# Designing a nanobody against an ACT domain-containing protein

The target is an ACT domain-containing protein, or possibly one domain of it, from unclassified Candidatus Omnitrophota.

Target sequence: MIKAVLERQLMISVNNDVGMLAAVTSVITSTGINLLANCAYAIDNKAAFMFVTDDNNAAKKLLESHNVGVQEEEVIILSIDNKPGVLRAVTDKIAEAGIDLTLMYGSVDPGAELARIVMVAKNNLDVMMLIKTELERS

Starting nanobody, numbered sequentially along its chain: QVQLVESGGGLVQAGGSLRLSCAASGSISSIAFMGWYRQAPGKERELVAAIFLSDGETYYADSVKGRFTISRDNAKNTVYLQMNSLKPEDTAVYYCAALDSRNFKRYWGQGTQVTVSS

Folding the sequences together gives this model.
């Protein structure tokens, strides 16, 4: 099974602070907001933290009240069967269409039935339409 | 295959409206969605509105939500783009497109120029 939705992601860009991820996650989790997906990385003393939550508006307001600058961007969230070849079928269609992904992240527990993948493309709407087409074809 | 013929482009003042039409013909039974792309000078072509033919669901880019409306005349295999509250930033060549669900091939019209003057 493949399910796809357009959602918003929160993104925080900071300089040179190895403790910032722990601080941000502590702030968010202190109110019972659930993290549905997250990704963090650092390059050349800059760090980026990306979050999808079950209440992005509340999470953003909370972070801003702690003087954390938060940006929102549109993402595609896939819920796919955790089976060999399912993700490849989607990515093959994206490649055949010539669509360039700028970001993709997620994790898969070998025992889990579903995987959640977050994707960003220059044209998210194009990707969403391709996924919807594949779902109806199947 | 599939032929797409656009019409309705032109010059309009900011705040004005235009309606684009796209008639589809040929082997259209397997078309999954039809939509409108636009390409401004120096920019990539972007999908701004789409309609999924099986259920009539519509999708819009954030930049046009609330101003543009895509619709379909099922009997005539024609989609329309109603563009209201036009801004100079909407100036582009607008292309009708269709996606074939069998092979994921995208068909394009020749494009129609929309120019919004300030």
């Amino acid at each position: 099974m493949i399910k796809a939705v357009l959602e918003r992601q929160l993104m925080i860009s900071v300089n040179n602070d190895v403790g910032m991820l722990a601080a941000v996650t502590s702030v968010i989790t202190s109110t019972g907001i659930n993290l549905l997906a997250n990704c963090a990385y650092a390059i050349d003393n800059k760090a980026a933290f990306m979050f999808v939550t079950d209440d992005n508006n509340a999470a953003k307001k909370l972070l801003e009240s702690h003087n954390v600058g938060v940006q929102e961007e549109e993402v595609i969230i896939l819920s796919i069967d955790n089976k060999p070849g399912v993700l490849r079928a989607v990515t093959d269609k994206i490649a055949e269409a010539g669509i360039d992904l700028t970001l993709m992240y997620g994790s898969v527990d070998p025992g889990a039935e579903l995987a959640r993948i977050v994707m960003v493309a220059k044209n998210n709407l194009d990707v969403m339409m391709l996924i919807k087409t594949e779902l109806e074809r199947s | 295959q599939v032929q797409l013929v656009e019409s309705g482009g032109g010059l309009v003042q900011a705040g004005g409206s235009l309606r684009l039409s796209c008639a589809a013909s040929g082997s259209i039974s397997s078309i999954a969605f039809m939509g409108w792309y636009r390409q401004a000078p120096g920019k990539e072509r972007e999908l701004v509105a789409a309609i999924f033919l099986s259920d009539g669901e519509t999708y819009y880019a954030d930049s046009v939500k609330g101003r543009f409306t895509i619709s379909r005349d099922n009997a005539k295999n024609t989609v329309y783009l109603q563009m209201n509250s036009l801004k100079p930033e909407d100036t582009a060549v607008y292309y009708c497109a269709a996606l074939d669900s069998r092979n994921f091939k995208r068909y394009w019209g020749q494009g129609t120029q929309v120019t919004v003057s300030s």

The site is mostly helical, with target Leu125, Met129 and Thr133 bordered by charged side chains. All structures and outcomes here are computed predictions, unverified by experiment. Each candidate carries replacements in the nanobody and is compared with the incumbent, the best design so far.

## Candidate 1

Phe33 touches target Met129, and Glu57 salt-bridges target Lys132. Do serine in place of Phe33 and tyrosine in place of Glu57 make a better, worse or equivalent binder?

Result: Predicted to be far worse, with no reliable pose. Lost packing and lost charge pairing may both contribute.

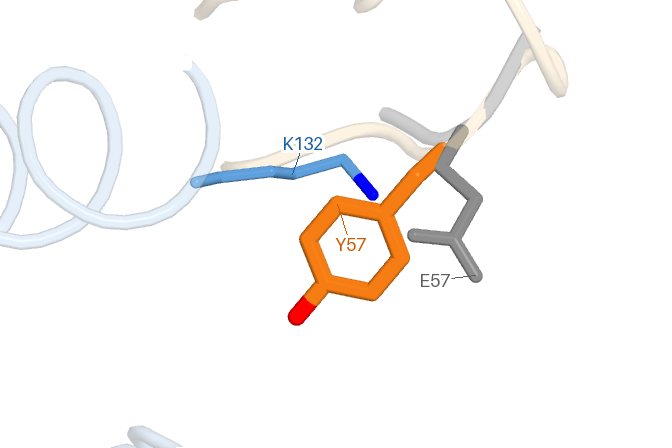
Tyrosine in place of Glu57, overlaid on the incumbent's pose near target Lys132 (old side chain gray, new orange, target blue). These views use one predicted model apiece and draw its polar contacts as dashes; the description keeps to bonds found in a majority of the models.

## Candidate 2

In CDR2, Phe52 lies against target Met129, Lys132, Thr133 and Glu136, while Ser54 hydrogen-bonds to that glutamate. Do leucine in place of Phe52 and threonine in place of Ser54 improve, impair or maintain binding?

Result: They likely impair it greatly. No convincing complex emerges, perhaps because leucine covers the helix poorly.

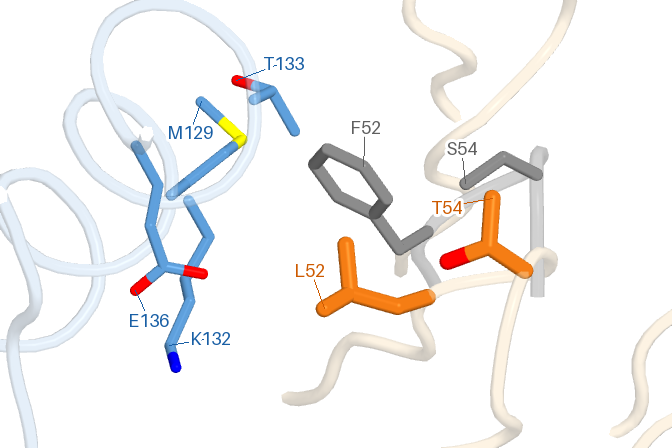
Leu52 and Thr54 with target Met129, Lys132, Thr133 and Glu136.

## Candidate 3

Ser101 in CDR3 grazes target Thr133 and Arg137. Is asparagine in place of Ser101, with leucine in place of Phe52, neutral for binding?

Result: No, it is predicted to be highly detrimental, leaving the pose uncertain. Suspicion falls on the recurring leucine.

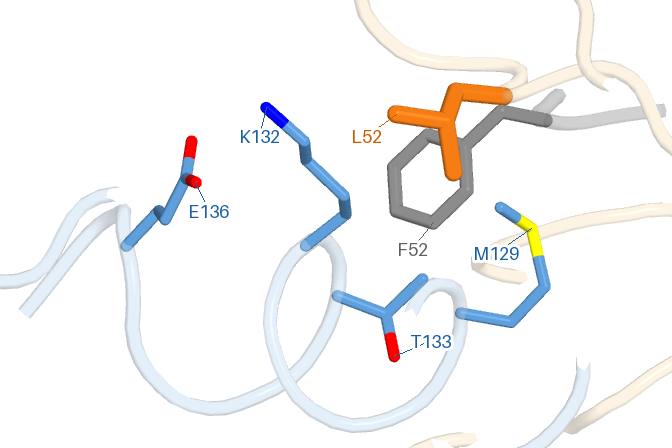
Leu52 with target Met129, Lys132, Thr133 and Glu136.

## Candidate 4

This candidate has tyrosine in place of both Phe33 and Ser54, serine in place of Leu99 and tryptophan in place of Arg102. The originals meet target Met129, Glu136, Thr133 and, faintly, Arg137, respectively. Is it worse than the incumbent?

Result: Yes, far worse as modelled. Without a dependable pose, the cause is unclear.

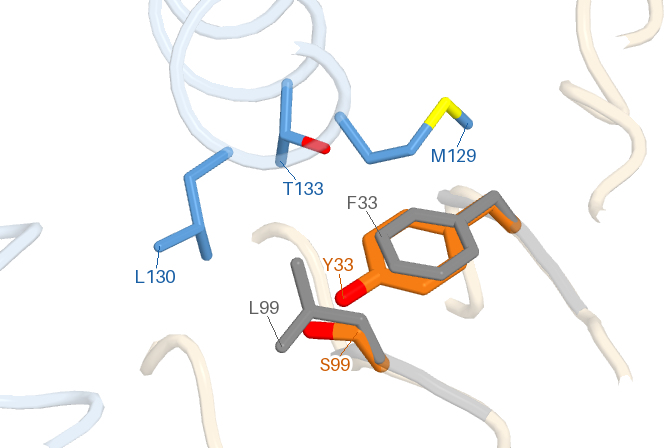
Tyr33 and Ser99 overlaid on the incumbent's pose near target Met129, Leu130 and Thr133.

## Candidate 5

Ile28 in CDR1 has no lasting contact, and Arg106 in CDR3 brushes target Asp126 and Leu130. Are leucine in place of Ile28 and tyrosine in place of Arg106 better, worse or equivalent?

Result: A better predicted binder, and both replacements carry forward. Leu28 still lacks a steady partner and Tyr106 only grazes target Leu130, so their contacts do not explain the gain.

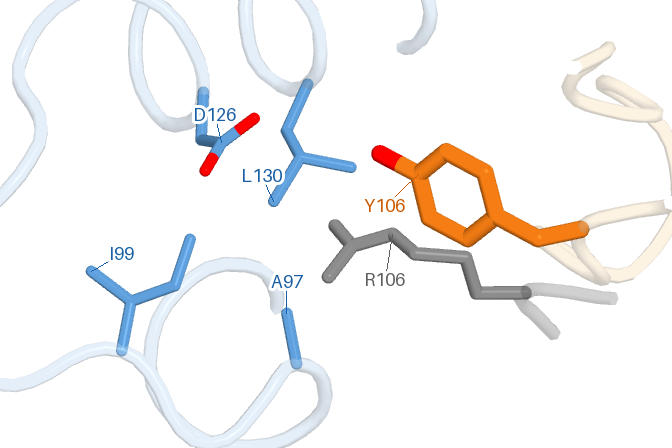
Tyr106 with target Ala97, Ile99, Asp126 and Leu130.

## Candidate 6

Phe33 touches target Met129. Tyr59 rests on target Met128, Met129 and Lys132, hydrogen-bonding to the lysine. How do valine in place of Phe33 and leucine in place of Tyr59 affect binding?

Result: They likely impair it. Val33 meets target Leu125 and Met129, and Leu59 meets target Leu6 and Met128. The nanobody shifts, perhaps to seat these smaller side chains, breaking framework links from Tyr37 to target Asp126 and from Glu44 to target Lys122.

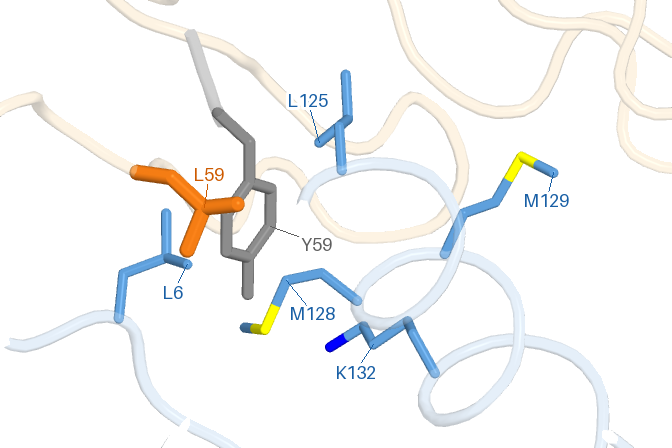
Leu59 with target Leu6, Leu125, Met128, Met129 and Lys132.

## Candidate 7

Phe52 and Glu57 both engage target Lys132. Is valine in place of Phe52, with asparagine in place of Glu57, neutral?

Result: No, the computed effect is highly detrimental, with no settled pose. Valine probably lacks reach, and asparagine cannot form a salt bridge.

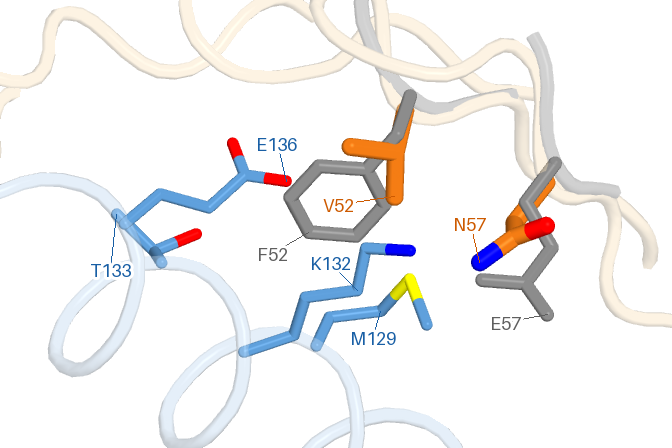
Val52 and Asn57 overlaid on the incumbent's pose near target Met129 and Lys132.

## Candidate 8

Phe33 and Phe52 share target Met129. Does tyrosine in place of each make a worse binder?

Result: Yes, it is predicted to be worse. Tyr33 keeps that contact, but Tyr52 retains only target Lys132 and Glu136, and the nanobody's Ser54 loses its hydrogen bond. The hydroxyl may draw Tyr52 toward the polar rim.

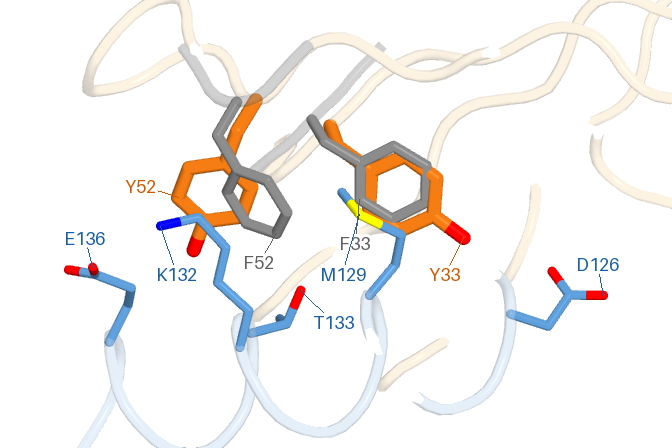
Tyr33 and Tyr52 with target Asp126, Met129, Lys132, Thr133 and Glu136.

## Candidate 9

Ala32 and Leu99 touch target Thr133, Asp55 pairs with target Lys132, and Phe104 spans target Lys93, Leu130, Thr133, Glu134 and Arg137. Are lysine in place of Ala32, glutamine in place of Asp55, serine in place of Leu99 and threonine in place of Phe104 better, worse or equivalent?

Result: A far worse predicted binder, with no credible placement. Packing around target Thr133 plausibly suffers.

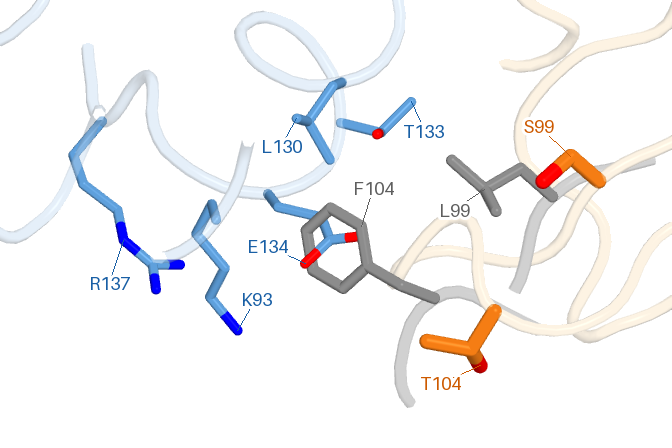
Thr104 and Ser99 with target Lys93, Leu130, Thr133, Glu134 and Arg137.

## Candidate 10

Phe52 covers the target helix, and Tyr106 skims target Leu130. Do leucine in place of Phe52 and phenylalanine in place of Tyr106 improve, impair or maintain binding?

Result: They likely impair it severely. Leu52 again accompanies an unresolved pose, suggesting that hydrophobicity alone is insufficient there.

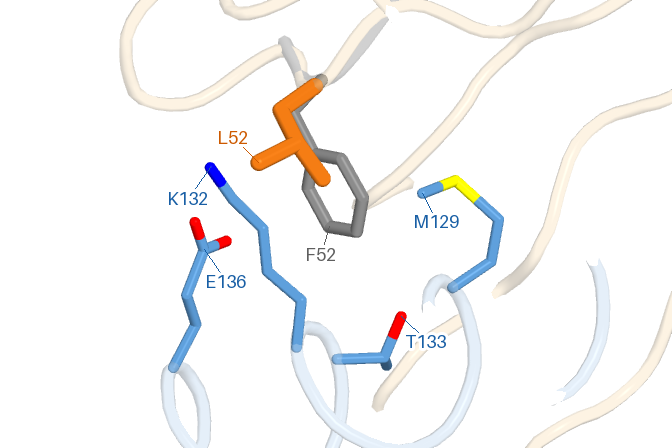
Leu52 overlaid on the incumbent's pose near target Met129 and Thr133.

## Candidate 11

This candidate has isoleucine in place of Ala32, aspartate in place of Ser54, methionine in place of Phe104 and phenylalanine in place of Tyr106. The originals line the target from Leu130 to Arg137. Is the combination neutral?

Result: No, it is predicted to be very detrimental, with no trustworthy pose. Ile32 might crowd target Thr133, and Asp54 might repel target Glu136.

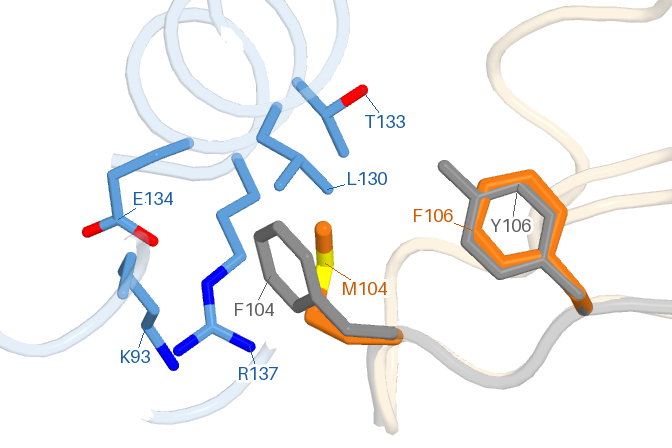
Met104 and Phe106 overlaid on the incumbent's pose near target Leu130, Thr133 and Arg137.

## Candidate 12

Ala50 and Tyr59 both contact target Met129. Do aspartate in place of Ala50 and glycine in place of Tyr59 worsen binding?

Result: Yes, greatly, according to the prediction. The pose is undetermined, plausibly because a charge faces methionine and an aromatic support disappears.

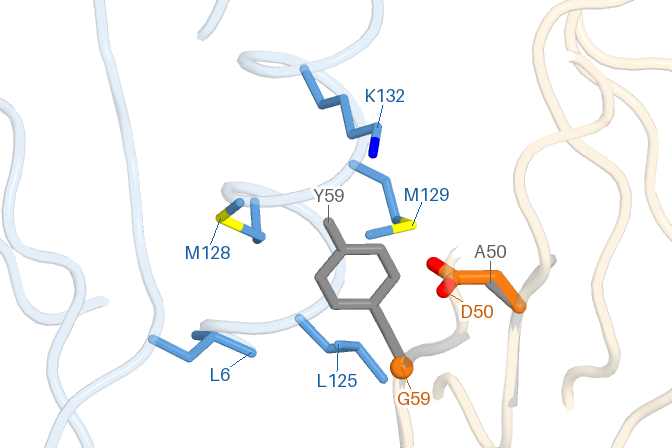
Gly59 and Asp50 overlaid on the incumbent's pose near target Met128, Met129 and Lys132.

## Candidate 13

Target Arg137 hydrogen-bonds to the backbone of Ser101 and lightly touches Arg102. Are alanine in place of Ser101, glutamate in place of Arg102 and methionine in place of both helix-covering rings, Phe52 and Phe104, better, worse or equivalent?

Result: About equivalent as modelled, so the incumbent stays. Met52 holds target Met129, Lys132 and Glu136, Met104 touches target Thr133 and Arg137, and Ala101 keeps the backbone bond, although the nanobody's Asp55 loses its salt bridge. Flexible methionine may partly mimic the rings.

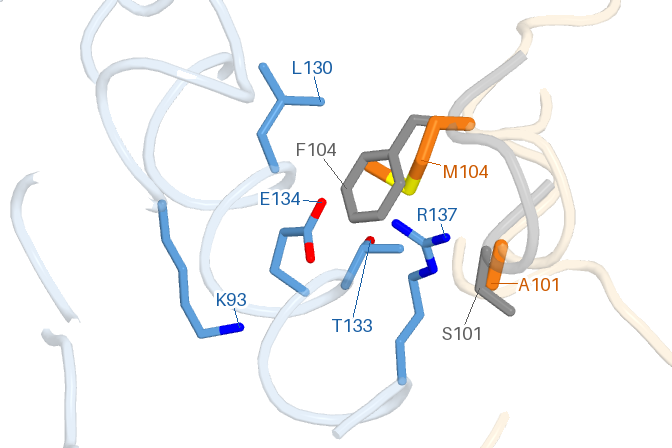
Met104 and Ala101 with target Lys93, Leu130, Thr133, Glu134 and Arg137.

## Candidate 14

Ala50 and Phe52 sit against target Met129. How do leucine in place of Ala50 and serine in place of Phe52 affect binding?

Result: They likely impair it sharply, leaving no clear pose. Leucine may crowd the helix while serine leaves a gap.

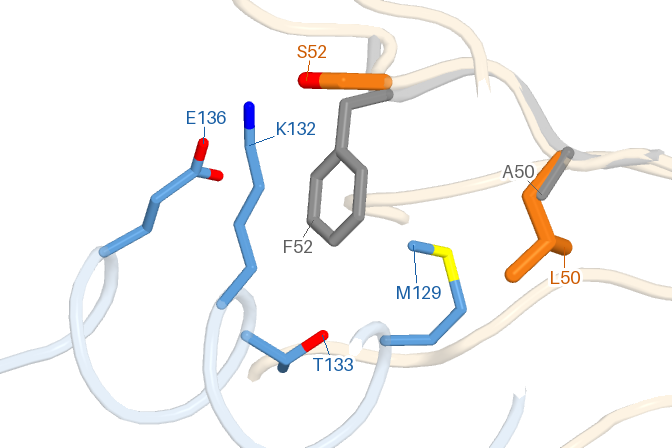
Ser52 and Leu50 overlaid on the incumbent's pose near target Met129 and Lys132.

## Candidate 15

Glu57 pairs with target Lys132, and Leu99 touches target Thr133. Are glutamine in place of Glu57 and histidine in place of Leu99 neutral for binding?

Result: No, they are predicted to be highly detrimental. His99 still reaches the threonine, but Gln57 disengages, probably for lack of charge. The nanobody's Ala32, Tyr37 and Ala50 also lose contacts.

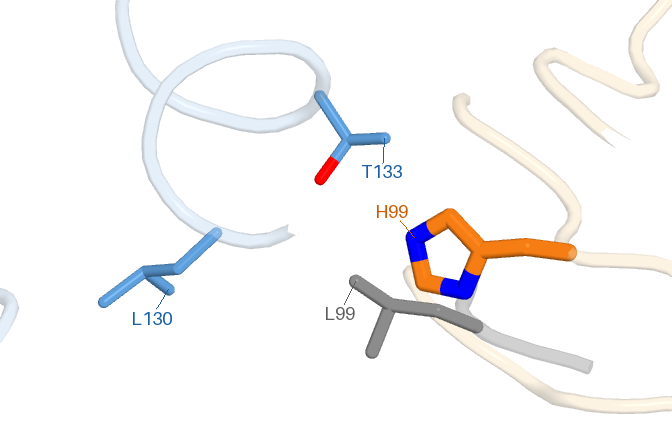
His99 with target Leu130 and Thr133.

## Candidate 16

This candidate has methionine in place of Phe52, asparagine in place of Ser54, proline in place of Leu99 and tyrosine in place of Phe104. Ser54 bonds to target Glu136, and the others share target Thr133. Is it worse than the incumbent?

Result: Yes, far worse as computed. The nanobody moves, Asn54 and Pro99 have no steady contact, Met52 keeps only target Thr133, and Tyr104 merely brushes target Lys93 and Glu134. Proline may distort CDR3.

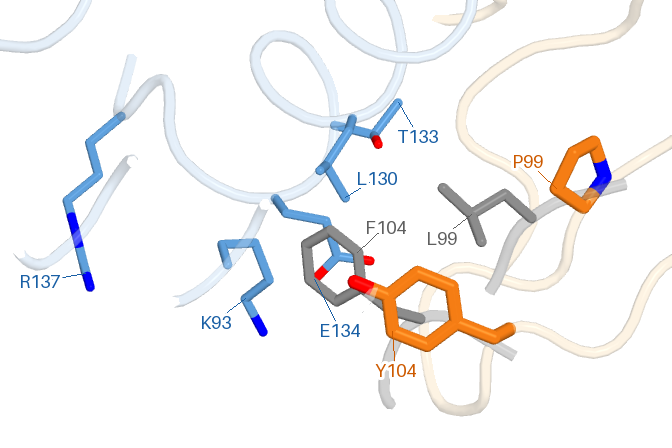
Tyr104 and Pro99 with target Lys93, Leu130, Thr133, Glu134 and Arg137.

## Candidate 17

Phe52 and Phe104 flank target Thr133, Ser101 bonds to target Arg137, and Thr58 has no stable contact. Are methionine in place of Phe52, proline in place of Thr58 and arginine in place of both Ser101 and Phe104 better, worse or equivalent?

Result: A better predicted binder, and all four replacements stay. Arg104 salt-bridges target Glu96 and Glu134 despite nearby target Lys93, and the nanobody's Lys65 pairs with target Glu74. Met52 covers target Met129 and Thr133, Arg101 grazes the latter, and Pro58 remains unengaged. The new bridges may outweigh polar bonds lost by the nanobody's Tyr37, Ser54 and Asp55, though no replacement can be credited alone.

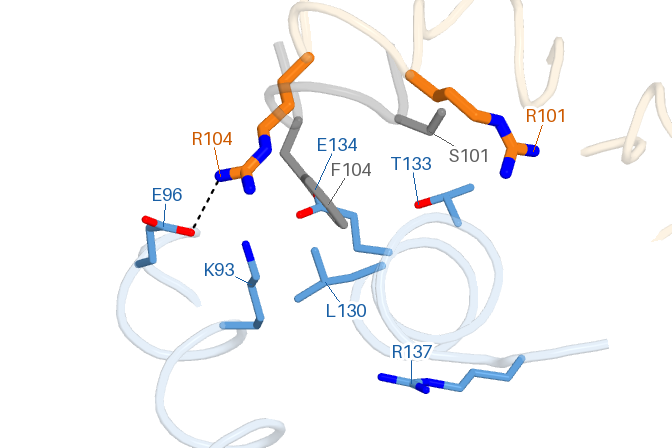
Arg104 and Arg101 with target Lys93, Glu96, Thr133 and Glu134.

## What does this target want from a binder?

Candidate 17, which inherits Leu28 and Tyr106, is the best overall. It is predicted to be far better than the start, with moderate confidence in its interface.

Final sequence: QVQLVESGGGLVQAGGSLRLSCAASGSLSSIAFMGWYRQAPGKERELVAAIMLSDGEPYYADSVKGRFTISRDNAKNTVYLQMNSLKPEDTAVYYCAALDRRNRKYYWGQGTQVTVSS

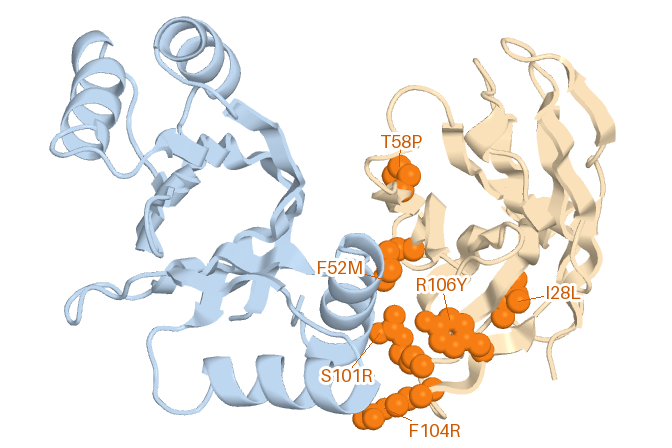
The final complex, with the target pale blue, the nanobody pale orange and replaced side chains as orange spheres.

The predictions favor largely nonpolar cover over target Leu125, Met129 and Thr133. The nanobody supplies small Ala32 and Ala50, aromatic Phe33 and Tyr59, Leu47 and Leu99, and phenylalanine or methionine at position 52.

Around that patch they favor complementary charges: Glu44 with target Lys122, Asp62 with target Arg8, Lys65 with target Glu74, and Arg104 with target Glu96 and Glu134.

They disfavor designs with leucine, valine, serine or tyrosine at nanobody position 52, smaller residues at 33 or 59, larger ones at 32 or 50, or replacements of Ser54, Glu57 or Leu99. Because replacements always come in combination here, each of these preferences remains an inference.